Engineer: The binder covers a surface of helix, two strands and nearby loops on a ClpX-type ZB domain-containing protein.

The target sequence is: MSYTFKKTITKRWEVTQVALNFMNFGDFYRVRQDKKKCELCNRDFTEEDMAHLAFVKGKKNHLICTKCATEAVEGGAKSFDRRDKDV

The starting 75-residue minibinder is: GVYIVGDNILIDVDDDPIAVHLSMFTGDRPVRVFDPSDGYTYDVKYDKRKDTATVIATDPDGNVRVFTARRLPSQ

Here is the predicted structure of the unmutated complex.
């Protein structure tokens, strides 16, 4: 007979800004092989994916997928597109 | 570390990545980037002839760290 303790933890990230089109994931992974997944939804990246960067209040920058980036911007995060060359 | 990969200078200091796209450099002008999550300021110079970069990272307390970057070799 054993005892099971179950605890649910809800995580919240305050995403204040998103750098859209931060970097091609394949290029980024050549440097940071420890980052395989979107840091918000935990979905795996593929080599051809565009990765985005979330600026999270009080936390390190998070590598995020397009779905999460879109949701953050629609939810009120500021955004800029890093591929805009004439800024 | 700091690396040039594809069309970006990837600045990965203290496990907190940010990047500057090479198209941001016009002429000899340095590019300044601010990271709002940790308060670091990065002053970046890119030498197109050598394909190298110098990154001056300034933390919120004013401490300065200097990095140089070369292009990551092709696989």
């Amino acid at each position: 007979m054993s005892y099971t303790f179950k605890k649910t933890i809800t995580k919240r990230w305050e995403v204040t800004q998103v750098a859209l089109n931060f970097m091609n994931f394949g290029d980024f992974y050549r440097v940071r092989q420890d980052k395989k997944k979107c840091e918000l939804c935990n979905r795996d990246f593929t080599e051809e994916d565009m990765a985005h960067l979330a600026f999270v209040k009080g936390k390190k920058n998070h590598l995020i997928c397009t779905k999460c980036a879109t949701e953050a911007v629609e939810g009120g995060a500021k955004s800029f597109d890093r591929r805009d060359k004439d800024v | 570390g700091v690396y040039i990969v594809g069309d970006n200078i990837l600045i990965d200091v203290d496990d907190d990545p940010i990047a500057v796209h090479l198209s941001m450099f016009t002429g000899d002008r340095p590019v300044r980037v601010f990271d709002p999550s940790d308060g670091y300021t990065y002053d970046v110079k890119y030498d197109k002839r050598k394909d190298t970069a110098t990154v001056i990272a300034t933390d919120p307390d004013g401490n300065v760290r200097v990095f140089t970057a070369r292009r990551l070799p092709s696989q």

Analyst: All structures and mutation effects here are inferred from computation, not measured. Each round is compared with the parent, the best design so far.

Engineer: Could P17G/S74A cost the binder some of its grip?

Analyst: Yes, the predicted grip loosens. The binder's loop residue Pro17 rests against target Phe28; glycine keeps the backbone hydrogen bond to target Asn61 but loses that packing. Position 74 only grazes target Arg30 either way, so the missing ring is the likelier cause, though it isn't isolated.

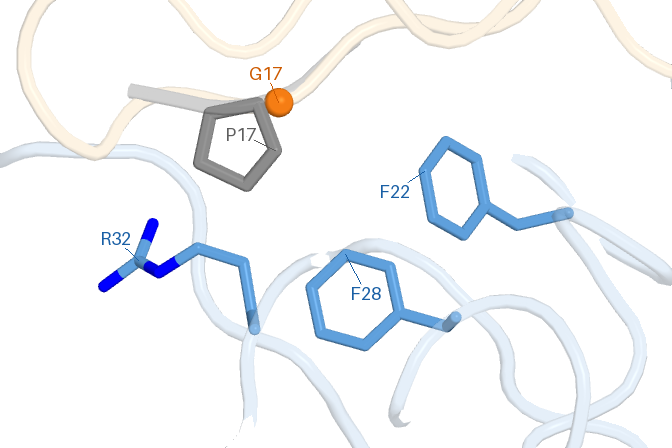
P17G beside target Phe22, Phe28 and Arg32, with the old side chain gray, the new one orange and target residues blue. In every panel, a dashed line is a polar contact in that particular model; a bond that most other predictions lack is treated as absent in the text.

Engineer: Would D16E/L72H bind less well than the parent?

Analyst: Yes, less well in the prediction. The binder's Glu16 keeps aspartate's contacts with target Lys60 and Asn61. In the binder's tail, residue 72 shifts from target Arg30 to Val31, and Pro73 loses its backbone hydrogen bond to Arg30. That may outweigh the packing gained elsewhere.

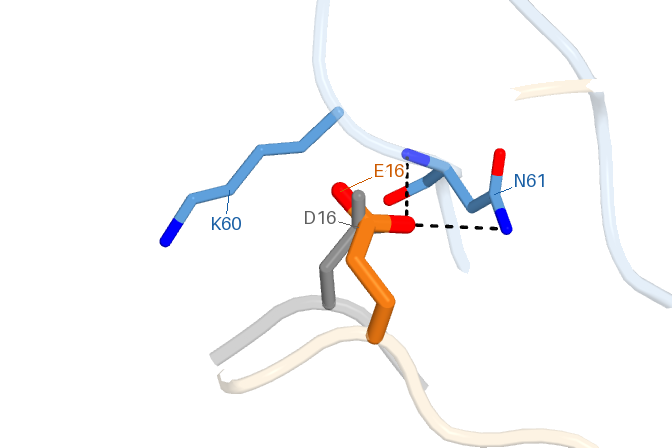
D16E beside target Lys60 and Asn61.

Engineer: Is D15E/V20L a weaker or stronger partner?

Analyst: Weaker, the model suggests. Binder Asp15 forms a salt bridge with target Arg32 and leans on Lys60, whereas the longer glutamate hardly meets Arg32. Binder residues 16 and 17 also lose their hydrogen bonds to target Asn61, while position 20 stays marginal. Charge alone seems insufficient in this loop.

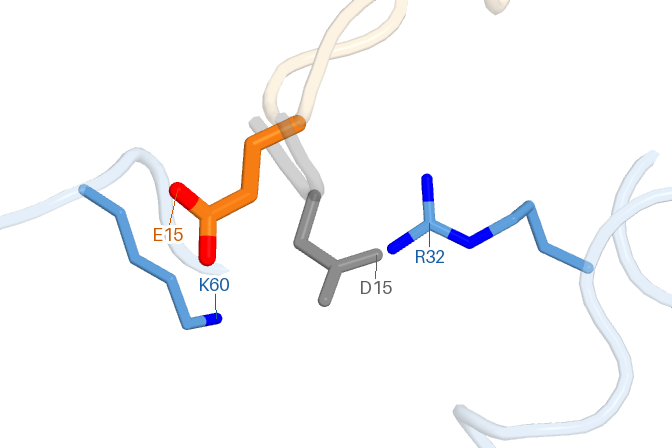
D15E beside target Arg32 and Lys60.

Engineer: Can N8S/P73D out-bind the parent?

Analyst: No, it is predicted to tie, so the parent stays. Binder Ser8 still touches target Met23 but lacks asparagine's hydrogen bond to Arg82; new packing by binder Ile18 and Ala19 may compensate. Position 73 bonds to target Arg30 through its backbone, which aspartate also supplies.

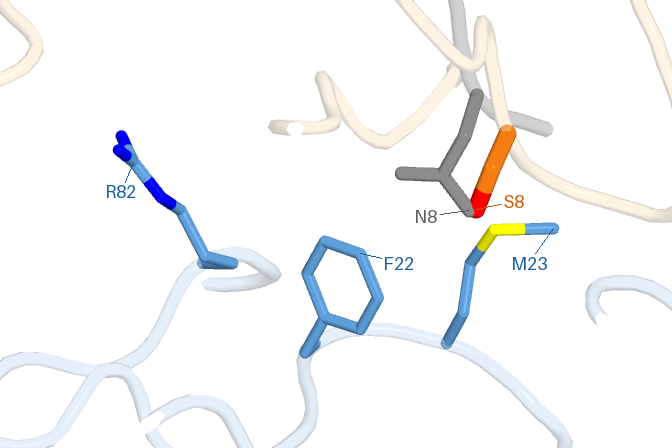
N8S beside target Phe22, Met23 and Arg82.

Engineer: Does L10I reduce affinity?

Analyst: Yes, computed affinity decreases. Leu10, on the binder's second strand, nestles against target Met23, Phe28 and Val31. Isoleucine is similarly hydrophobic but branches nearer the backbone and loses Phe28, so shape probably matters.

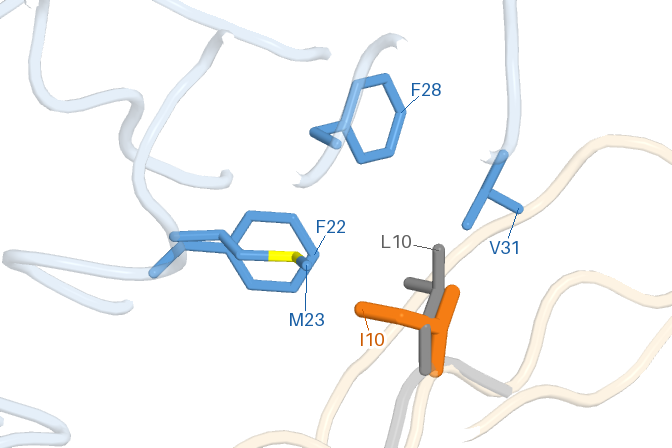
L10I beside target Phe22, Met23, Phe28 and Val31.

Engineer: Tighter or looser binding after D16Q?

Analyst: Neither, as modelled. Binder Gln16 still lies against target Lys60 and bonds to the backbone of Asn61. Aspartate's other hydrogen bond to Asn61 disappears at no apparent net cost.

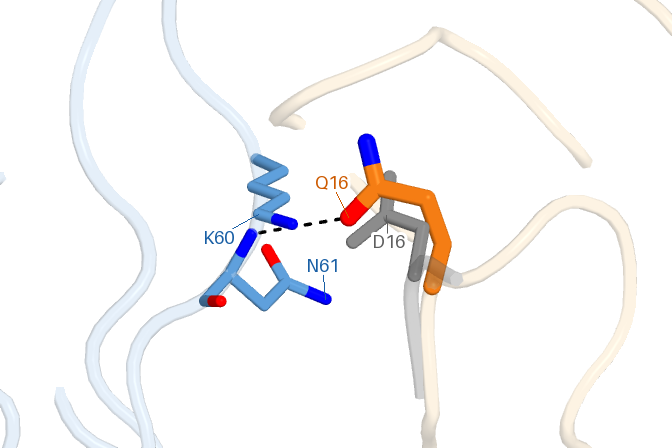
D16Q beside target Lys60 and Asn61.

Engineer: Could D16N cost the binder some grip?

Analyst: No, the predicted grip tightens, and this becomes the parent. Binder Asn16 makes the same contacts as glutamine, so those don't explain the gain. Perhaps this loop prefers a neutral amide that keeps aspartate's short reach.

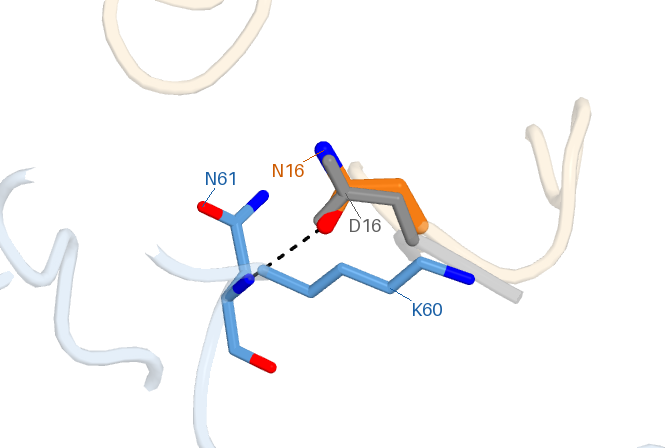
D16N beside target Lys60 and Asn61.

Engineer: Would Q75M bind less well than this parent?

Analyst: No, it is expected to bind about as well. The binder's last residue only brushes target Arg30 in either form, apparently leaving methionine little to bury.

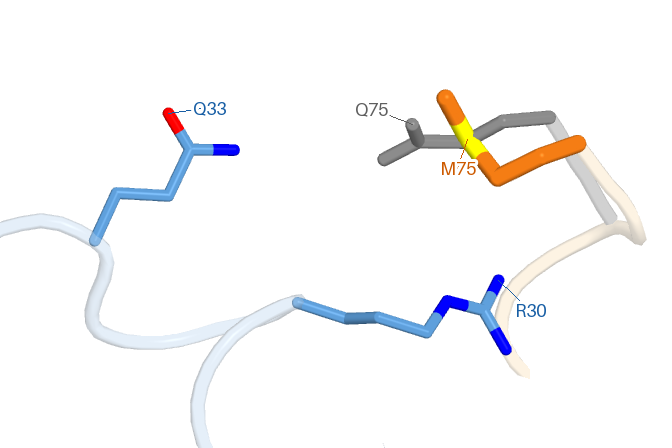
Q75M beside target Arg30 and Gln33.

Engineer: Is D14N/M24R a weaker or stronger partner?

Analyst: Stronger, by prediction, and both mutations carry forward. Binder Asn14 retains the backbone hydrogen bond to target Lys60. Binder Arg24 reaches target Lys85, where methionine has no lasting contact. Meanwhile, binder Pro17 and Ile18 let go of target Asn61 and Phe55, respectively. Either mutation could account for the gain.

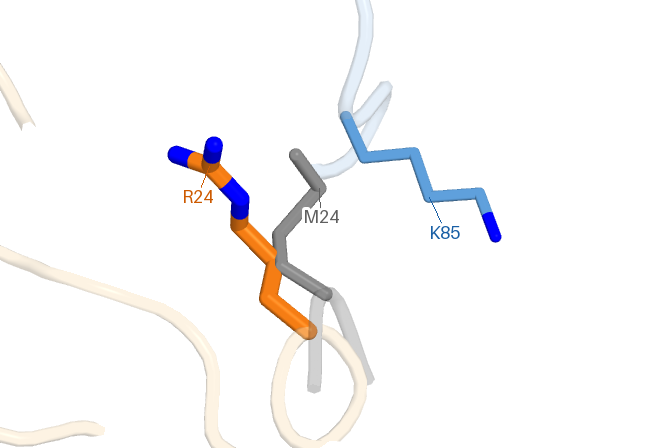
M24R beside target Lys85.

Engineer: Can G27S/V66T out-bind the parent?

Analyst: No, they tie in the model. Binder positions 27, in a loop, and 66, on a strand, have no stable target contact before or after, which fits the tie.

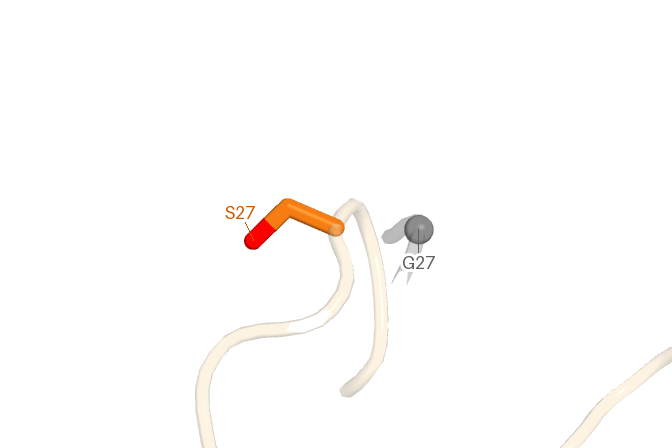
G27S, with no target residue near enough to draw.

Engineer: Does N16W/P73E reduce affinity?

Analyst: Yes, predicted affinity falls sharply. In the parent, Asn16 fits against target Lys60 and Asn61, and Pro73 bonds to target Arg30. The variant cannot be placed reliably, so its contacts are unknown. Since aspartate at 73 appears in an earlier tie, tryptophan's bulk is the main suspect, though unproven.

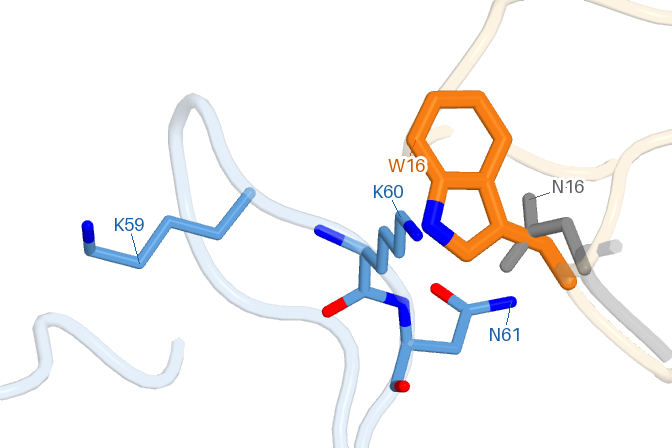
N16W beside target Lys59, Lys60 and Asn61.

Engineer: Tighter or looser after P30A/S74P?

Analyst: Tighter, as computed, and the pair joins the parent. Binder position 30 stays off the interface. In the binder's tail, Pro74 now skims target Arg30 and Gln75 settles against it. Proline may stiffen the tail usefully, but the two mutations' effects aren't separated.

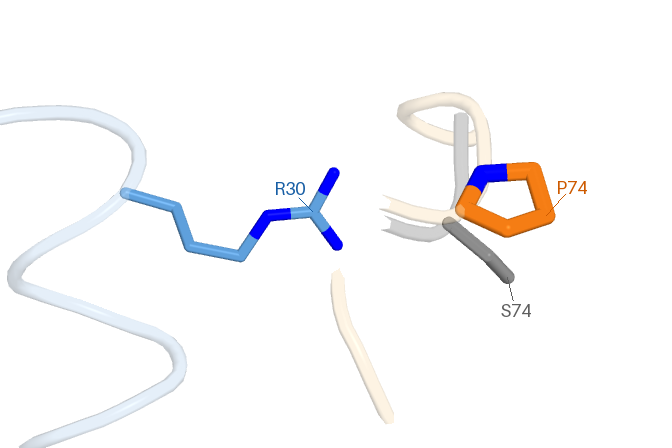
S74P beside target Arg30.

Engineer: Could N16Q/V64E cost some grip?

Analyst: Yes, the modelled grip loosens greatly. Binder Gln16 keeps the bond to target Asn61's backbone but no longer packs against that residue, and binder Asn14 loses its bond to target Lys60. The extra length may unsettle the loop. Position 64 stays clear of the target, though a new charge there could affect the binder's fold.

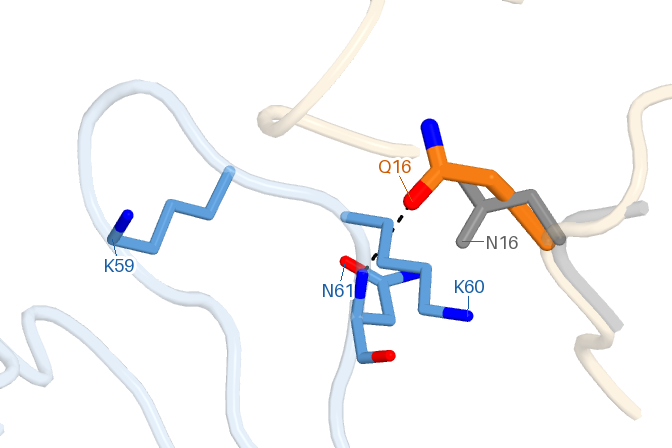
N16Q beside target Lys59, Lys60 and Asn61.

Engineer: Would V66T alone bind less well?

Analyst: No, about as well, by prediction. Threonine resembles valine in shape, and neither engages the target from this strand.

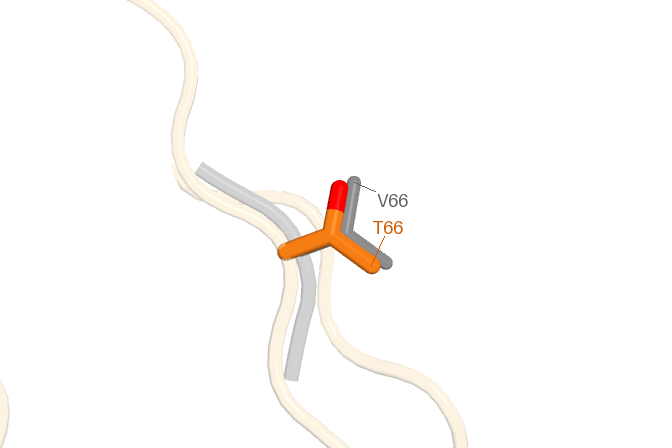
V66T, with no target residue near enough to draw.

Engineer: Is D35N a weaker or stronger partner?

Analyst: Neither, the model suggests. Acid and amide alike hydrogen-bond to target Asn61 from the binder's fourth strand, so the charge seems dispensable. The third strand gains contacts with target Asp86 and Val87 but gives up a backbone bond to Arg82.

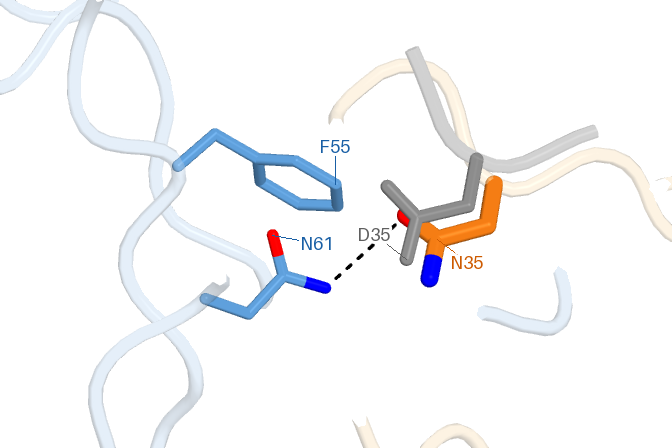
D35N beside target Phe55 and Asn61.

Engineer: Can A57V out-bind the parent?

Analyst: No, it is predicted to fall short. This strand position has no steady hold on the target either way, so the effect is presumably indirect. Binder Asn8 and Asn14 lose their bonds to target Arg82 and Lys60, and binder Arg24 ends up near the like-charged Arg82.

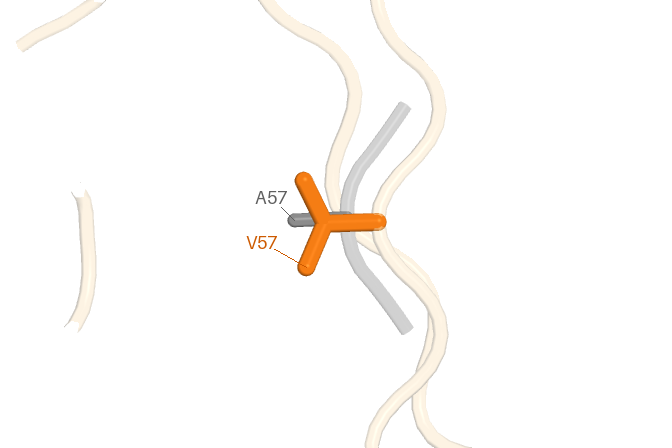
A57V, with no target residue near enough to draw.

Engineer: Does N8L/D12A reduce affinity?

Analyst: Yes, computed affinity drops steeply. Binder Leu8 touches target Arg82 without the hydrogen bond and leaves Met23. Binder Ala12 meets target Arg32 through packing and a backbone bond, but the salt bridge is gone. Stripping polar partners from both arginines is plausibly costly, and contacts with target Lys60 and Phe55 are lost too.

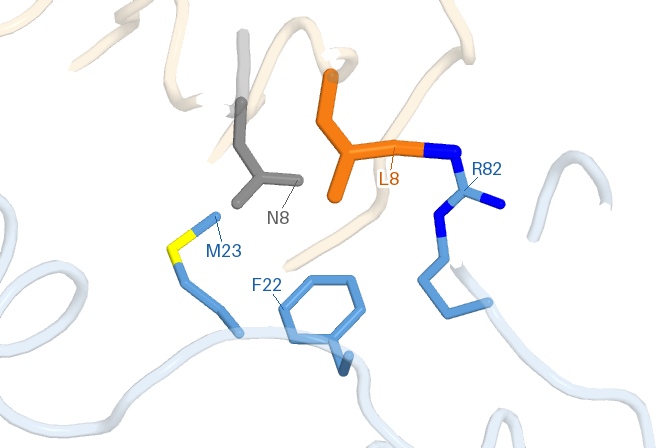
N8L beside target Phe22, Met23 and Arg82.

Engineer: Tighter or looser after P17I/L72W?

Analyst: Looser, as predicted. Binder Ile17 keeps target Phe28 and trades Arg32 for Leu53 and a backbone bond to Asn61. Binder Trp72 adds target Val31 and a bond to Arg30's backbone, but binder Pro73 and Gln75 release Arg30. Disturbing the tail may cost more than the new contacts return.

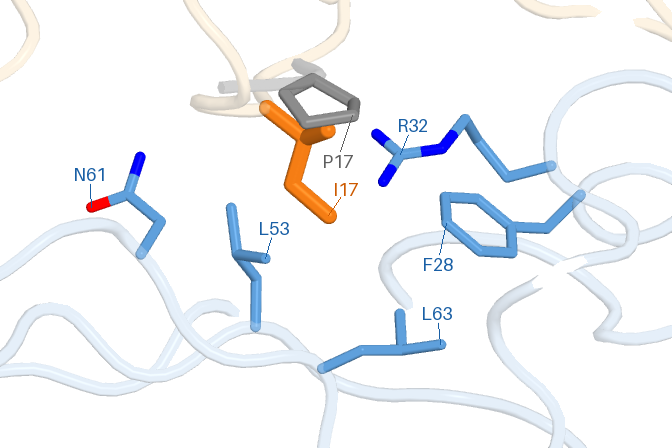
P17I beside target Phe28, Arg32, Leu53, Asn61 and Leu63.

Engineer: Which design comes out best?

Analyst: The one carrying D14N/D16N/M24R/P30A/S74P. It is predicted to bind far better than the start, with a confidently modelled interface.

Its sequence is: GVYIVGDNILIDVNDNPIAVHLSRFTGDRAVRVFDPSDGYTYDVKYDKRKDTATVIATDPDGNVRVFTARRLPPQ

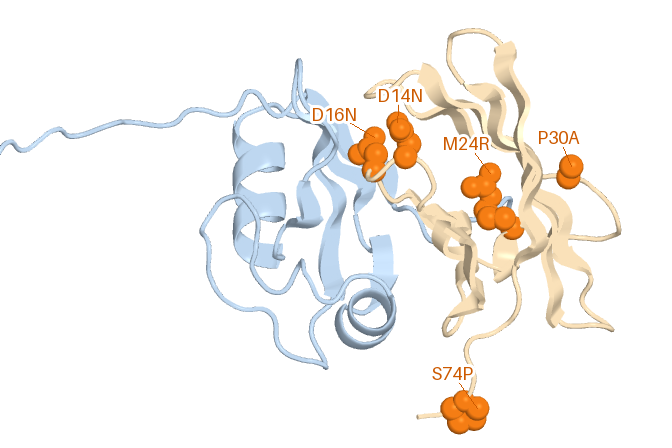
The final complex, with the target pale blue, the binder pale orange and side chains that differ from the start as orange spheres.

Engineer: What does this target want from a binder?

Analyst: The predictions favor a closely fitted hydrophobic center: binder Leu10 against target Met23, Phe28 and Val31, with binder Pro17 also covering Phe28. Around it they favor short polar side chains, with binder Asp12 and Asp15 pairing with target Arg32, and binder Asn16 lying along target Lys60 and Asn61. Position 8 seems to suit a small polar residue, and 35 takes an acid or an amide. The preferred tail holds target Arg30 through binder Leu72, the Pro73 backbone and Gln75. The binder's Asn14 with Arg24, and Ala30 with Pro74, are supported only as pairs.

The predictions disfavor isoleucine at binder position 10 and valine at 57. Less certainly, since these come from paired mutations, they argue against lengthening 15, adding bulk at 16 or 72, replacing Pro17, or making 8 and 12 nonpolar.